# Fitting a minibinder to a CsbD helix

A helix offers a binder no deep pocket to fill. On the CsbD family protein from Weissella confusa, the site is a narrow helical strip of alanines, valines and threonines, with a methionine and a tyrosine as its larger features and charged residues along the edges. The chemical problem is to shield that shallow surface from water while accommodating the charges beside it.

The target sequence: MAMSDHVKGKYDEAAGKTKEVVGSATGNERVEAEGKTQNLAGKARDAMGDIKEKAADAVEDLKEKMHKDSE

The starting design, a minibinder of 91 residues: SDREIEALADEIRRKGNDLVNMYNRDARLYAGRPKLVRKLAEVTAKGLNDIADELQEVINFLPASPATVAKVKAVISELRSKAAAILASVN

Every structure and binding effect described here is computed, and none has been measured. Two of the binder's helices lie along the target in the starting model. Each mutant makes one edit to the binder and is compared with the baseline, meaning the best design up to that point.

1. Does I51A leave the binder's affinity intact? No, predicted affinity drops sharply. Ile51, on the binder's second helix, rests against the target's Val7 and Tyr11. Alanine removes three carbons from that contact, and the mutant has no reliably modelled position on the target. The likely reading is that this spot needs enough hydrophobic bulk to reach across the interface. Ile51 stays.

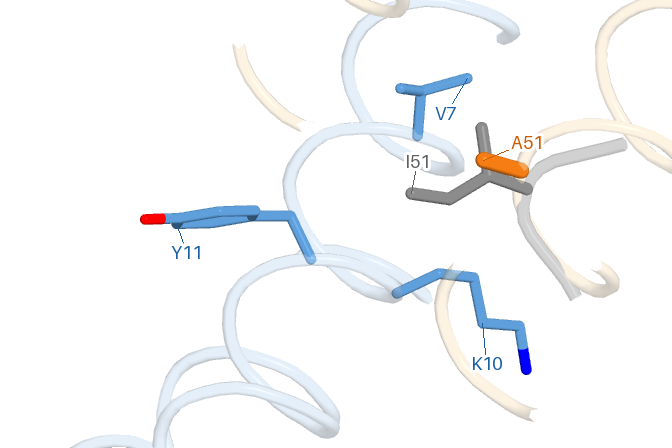
I51A laid onto the earlier design's pose near target Val7, Lys10 and Tyr11, with the old side chain in gray, the new one in orange and target residues in blue. In every panel, a dashed line is a polar contact in that particular model; only those that persist from model to model count as bonds in the text.

2. True or false: relative to the baseline, L40I would favor binding. False; it is predicted to disfavor binding. Leu40, on the second helix, spans the target's Thr18, Val21 and Val22, whereas isoleucine reaches only Val22. The binder's Met22 also loses target Thr18, although its Val43 picks up target Ala14 and Thr18. Since the two side chains are isomers, shape is the probable cause: leucine branches farther from the backbone and covers more of this patch. Leu40 is kept.

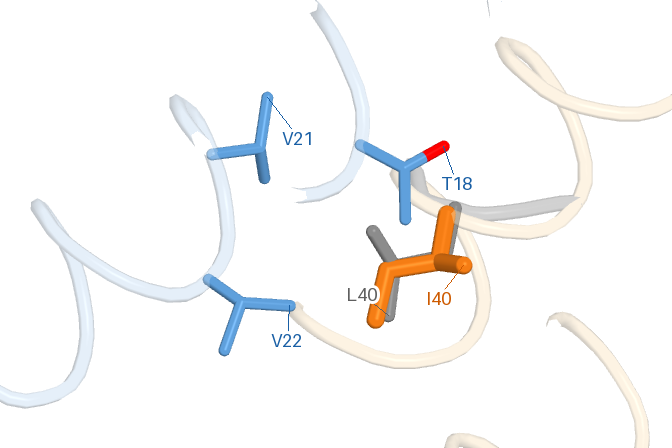
L40I beside target Thr18, Val21 and Val22.

3. Is this binder improved by L55F? It appears not; predicted binding worsens. Leu55, farther along the second helix, sits against the target's Met3, which phenylalanine only grazes despite being larger. A new contact between binder Ile51 and target Lys10 does not make up the difference. The rigid ring may be unable to settle where leucine does, and the edit is dropped.

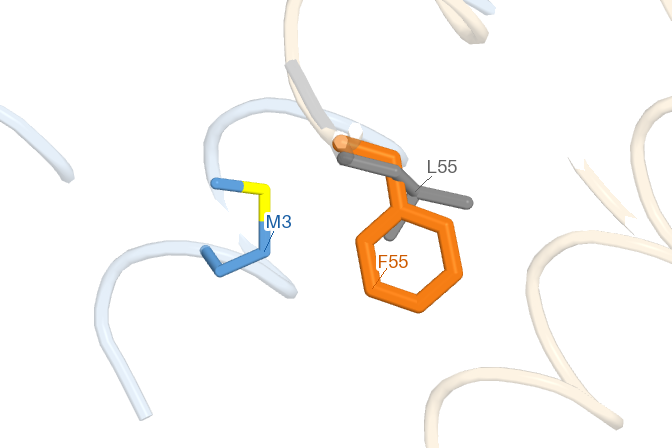
L55F beside target Met3.

4. Is the L19V mutant a stronger binder? No, it is predicted to be much weaker. Leu19, on the first helix, covers the target's Tyr11, Ala14 and Ala15 in the middle of the site. With valine, no dependable complex emerges. Alanines project very little, so the binder presumably has to supply both reach and a matching shape, and valine is shorter and branches earlier. Leu19 stays.

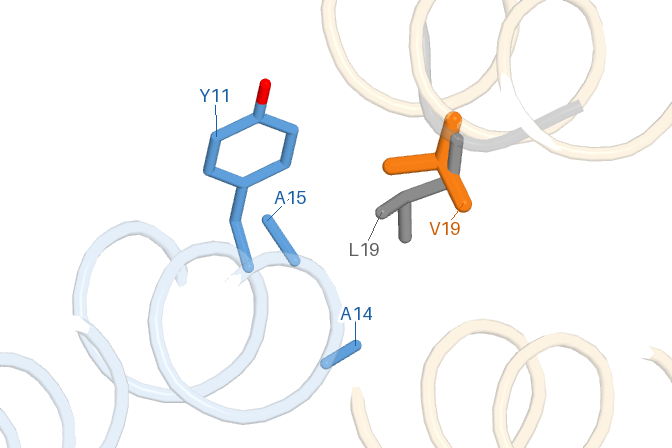
L19V laid onto the earlier design's pose, with target Tyr11, Ala14 and Ala15.

5. Assuming the E57R mutant were built, would it beat the baseline at binding the target? Most likely yes, according to the prediction. Glu57, on the second helix, has no lasting contact with the target. Arginine lies against the target's Met3 and forms a salt bridge with the target's Glu53. Its long stem and positive tip plausibly outweigh two contacts lost elsewhere, those of binder Ile51 with target Val7 and binder Glu54 with target Lys10. E57R joins the baseline.

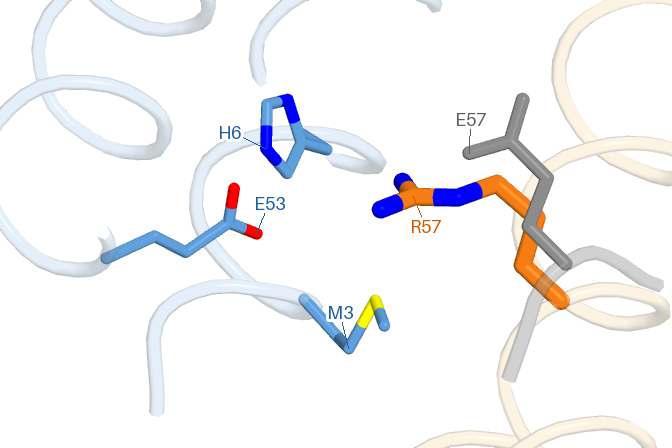
E57R with target Met3, His6 and Glu53.

6. Does affinity survive V43D? No, computed affinity falls steeply. Val43, on the second helix, leans on the target's Lys17, so an acid might seem a natural partner. Instead the binder adopts a different pose, in which Asp43 touches and hydrogen-bonds to the target's Thr37. Much of a lysine side chain is hydrocarbon, and burying a short, charged group against it may cost too much for the original arrangement to hold. Val43 is retained.

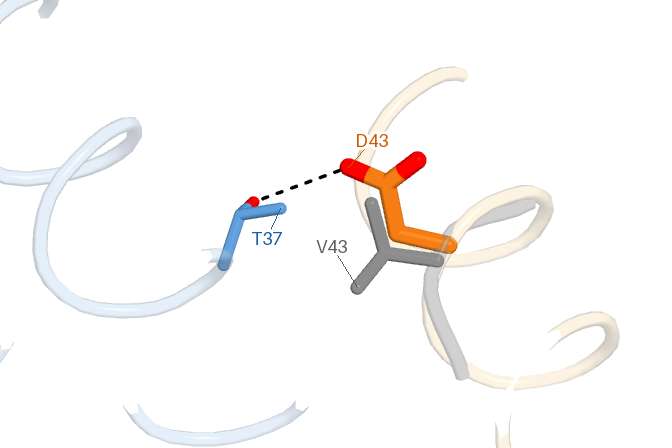
V43D with target Thr37, the old binder laid onto the new pose.

7. True or false: R57L would favor binding over the baseline. False; the modelled binding is weaker. The binder's Arg57 contacts target Met3 and pairs with target Glu53. Leucine cannot form that salt bridge and hardly reaches Met3, while binder Ile51 loses its contact with target Tyr11. Any of these losses could contribute, so this mutant alone cannot separate charge from packing. Arg57 stays.

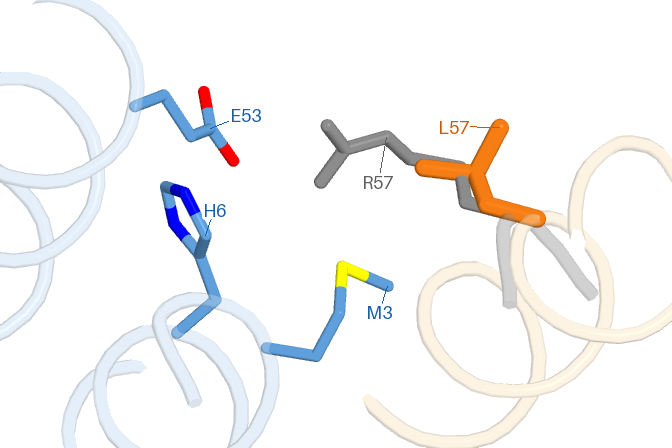
R57L with target Met3, His6 and Glu53.

8. Is the binder improved by R57I? It appears not; predicted binding declines. Isoleucine preserves the contact with target Met3, and the only interaction lost is the salt bridge to target Glu53. That suggests that, in this baseline, touching the methionine is not enough and arginine's polar tip adds something a hydrocarbon cannot. The baseline keeps Arg57.

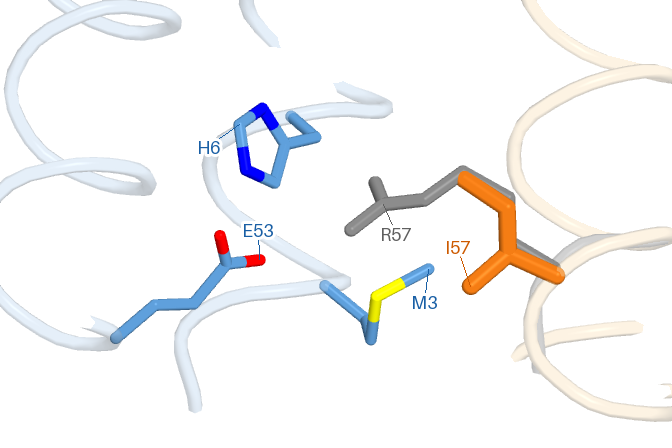
R57I with target Met3, His6 and Glu53.

9. Is the I51L mutant a stronger binder? Yes, it is predicted to be stronger. In the baseline, binder Ile51 touches target Tyr11; leucine touches target Val7 instead. The binder's Glu11 and Lys15 also close in on Val7, while its Leu8 loses target Ser4 and its Asp50 comes near the like-charged target Glu13. Moving the branch point seems to let both helices gather around Val7, which may outweigh those costs. I51L is carried forward alongside E57R.

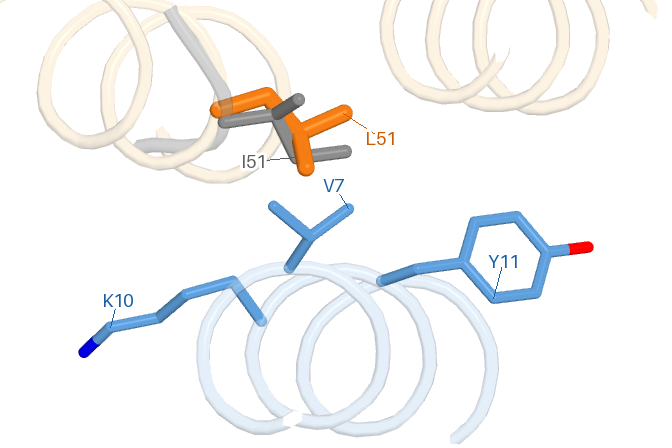
I51L with target Val7, Lys10 and Tyr11.

10. If the L19I mutant were built, would it outdo the baseline? Probably not; it is expected to fall far short. The binder's Leu19 lies over target Tyr11, Ala14 and Ala15, and with isoleucine the binder cannot be placed with confidence. Isoleucine matches leucine in size, so lost bulk cannot be the explanation. Like valine, it branches right next to the backbone, which may spoil the fit and is also less favorable in a helix. Leu19 remains.

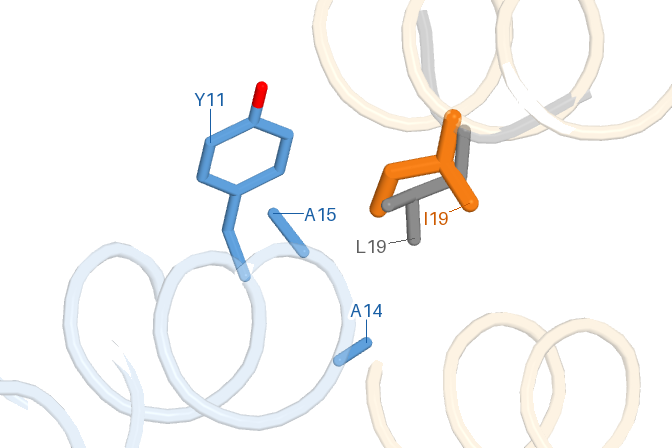
L19I laid onto the earlier design's pose, with target Tyr11, Ala14 and Ala15.

11. Does F61K leave affinity intact? Yes, predicted affinity is about the same. Position 61 lies toward the end of the binder's second helix, and neither phenylalanine nor lysine makes a consistent contact with the target. That is probably why such a large change in chemistry has so little effect. With no gain to carry forward, the baseline keeps Phe61.

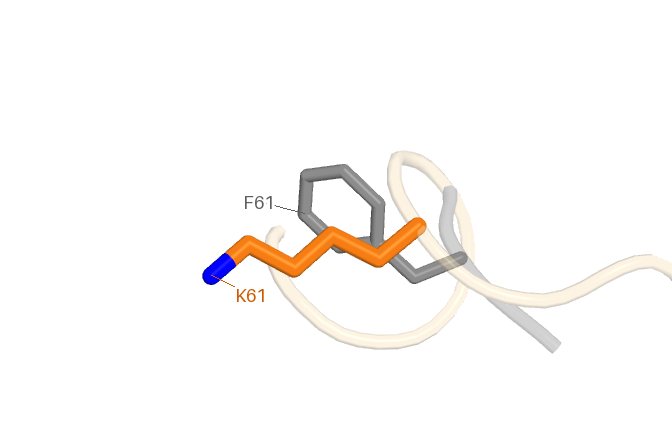
F61K, with no target residue close enough to be drawn.

12. True or false: compared with the baseline, D18V would favor binding. False; predicted binding is essentially unaffected. Asp18, on the first helix, both touches the target's Tyr11 and hydrogen-bonds to it. Valine keeps the contact and gives up the bond. A hydrogen bond that competes with water often adds little, or the extra nonpolar surface may offset its loss. Asp18 stays.

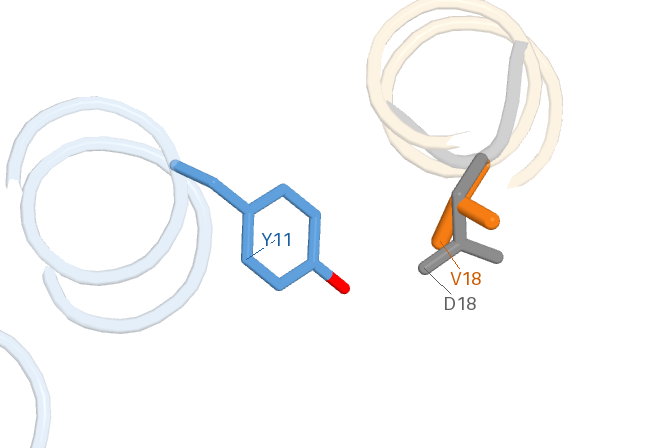
D18V beside target Tyr11.

13. Is this binder improved by L19N? It appears not; computed binding becomes far worse. Asparagine branches at the same point as leucine but brings a polar amide to the spot facing target Tyr11, Ala14 and Ala15, and no trustworthy bound arrangement results. Alanine side chains offer an amide no hydrogen bonds. Together with valine and isoleucine, this suggests that binder position 19 needs both leucine's shape and its nonpolar character. The edit is discarded.

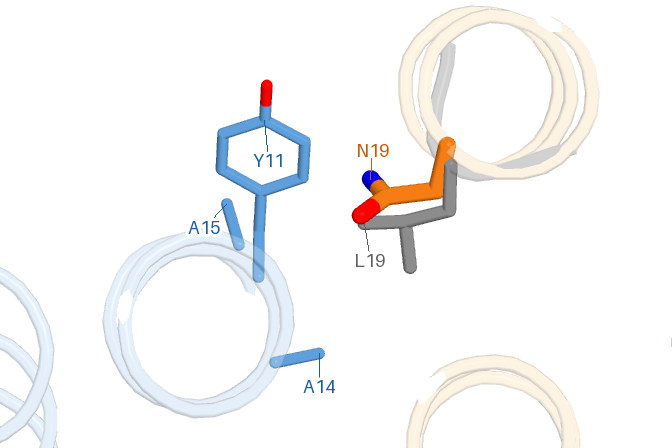
L19N laid onto the earlier design's pose, with target Tyr11, Ala14 and Ala15.

14. Is the I12W mutant a stronger binder? No, it is modelled as a far weaker one. Ile12, on the first helix, contacts target Val7, and so does tryptophan. The only contact lost is between binder Asp50 and target Lys10, which hardly explains so large a drop. One possibility is that the bulky indole crowds the helices and disturbs their fit. Ile12 is kept.

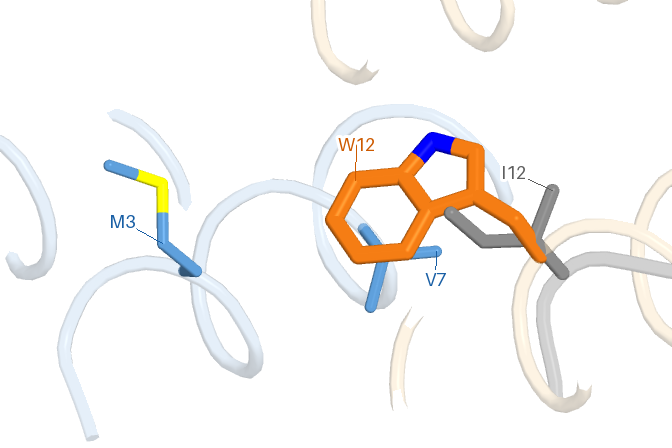
I12W with target Met3 and Val7.

15. Assuming the V58W mutant were made, would it beat the baseline? Probably not; the two are predicted to be about even. Val58, on the second helix, touches target Met3. Tryptophan keeps that contact and extends to target Val7, but the binder's Leu8 loses its own contact with Val7. There seems to be room for a large ring here, although it may only take over a job that was already being done. Val58 stays.

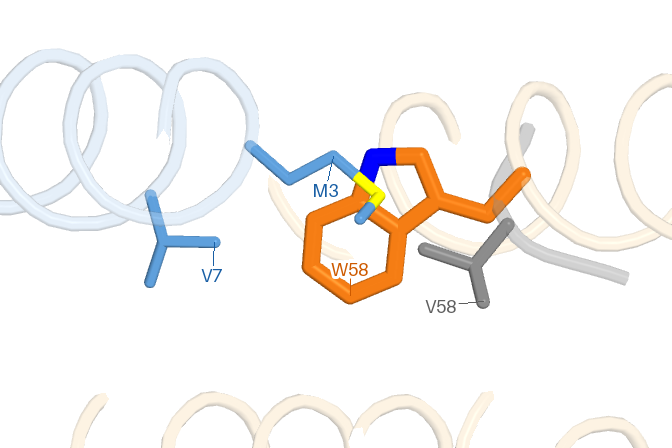
V58W with target Met3 and Val7.

16. Does R57H leave the binder's affinity intact? Yes, computed affinity holds about level. In the present baseline, which carries Leu51, Arg57 only brushes target Met3 and no longer shows the salt bridge to target Glu53. Histidine makes no persistent contact, but there appears to be little left to lose. Leucine and isoleucine were compared with a baseline that still had the bridge, so the value of this position may depend on the rest of the interface. Arg57 is retained.

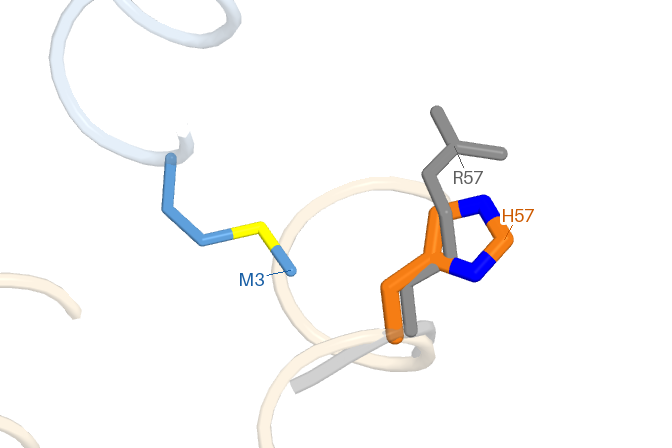
R57H beside target Met3.

17. True or false: relative to the baseline, Y30M would favor binding. False; it is predicted to disfavor binding strongly. Tyr30, near the end of the first helix, covers the target's Val22 and Thr26, while methionine holds only Thr26. The binder's loop residue Arg33 also stops resting against target Ala25. New contacts from binder Asp26 to target Val22 and from binder Val43 to target Ala14 do not compensate. The broad, rigid ring probably braces this end of the interface better than a flexible chain can, and Tyr30 stays.

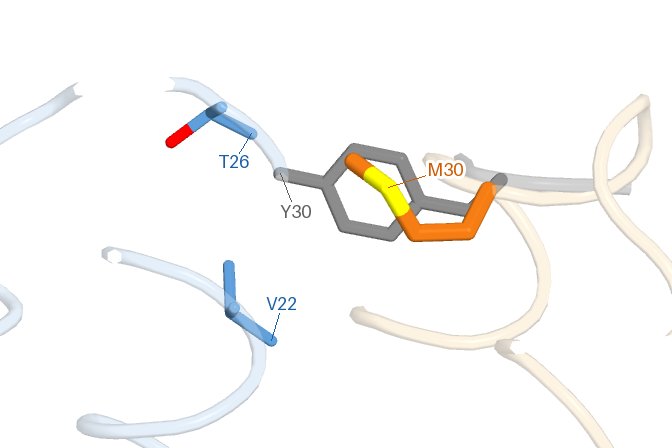
Y30M with target Val22 and Thr26.

The best design of the series is the starting sequence with E57R+I51L. Its predicted binding is far better than that of the start, and its interface is modelled with confidence.

Its sequence: SDREIEALADEIRRKGNDLVNMYNRDARLYAGRPKLVRKLAEVTAKGLNDLADELQRVINFLPASPATVAKVKAVISELRSKAAAILASVN

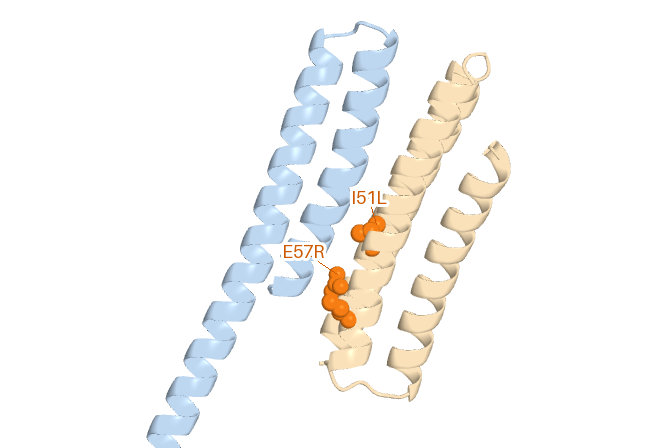
The whole final complex, with the target in pale blue, the binder in pale orange and the side chains changed by E57R+I51L as orange spheres.

For this target, the predictions favor a continuous, closely fitted nonpolar strip across two binder helices. In the middle, Leu19 covers target Tyr11, Ala14 and Ala15, and all three replacements tried there do far worse. Toward one end, Leu40 spans target Thr18, Val21 and Val22, and the aromatic Tyr30 covers target Val22 and Thr26. Toward the other, Ile12 and Leu51 meet target Val7. Leucine is preferred to isoleucine at binder positions 19, 40 and 51, so branching deserves as much attention as size. The small, nonpolar Val43 is favored over an acid, even though it faces a lysine.

The edges look more forgiving. Arginine at binder position 57 beats glutamate, leucine and isoleucine when it can reach target Glu53, though histidine does about as well once Leu51 is present and the bridge is absent. The binder also accepts valine at 18, tryptophan at 58 and lysine at 61, with no predicted gain. What the predictions argue against is shrinking positions 19 or 51, placing an amide at 19 or an acid at 43, putting large rings at 12 or 55, and trading the ring at 30 for a flexible chain.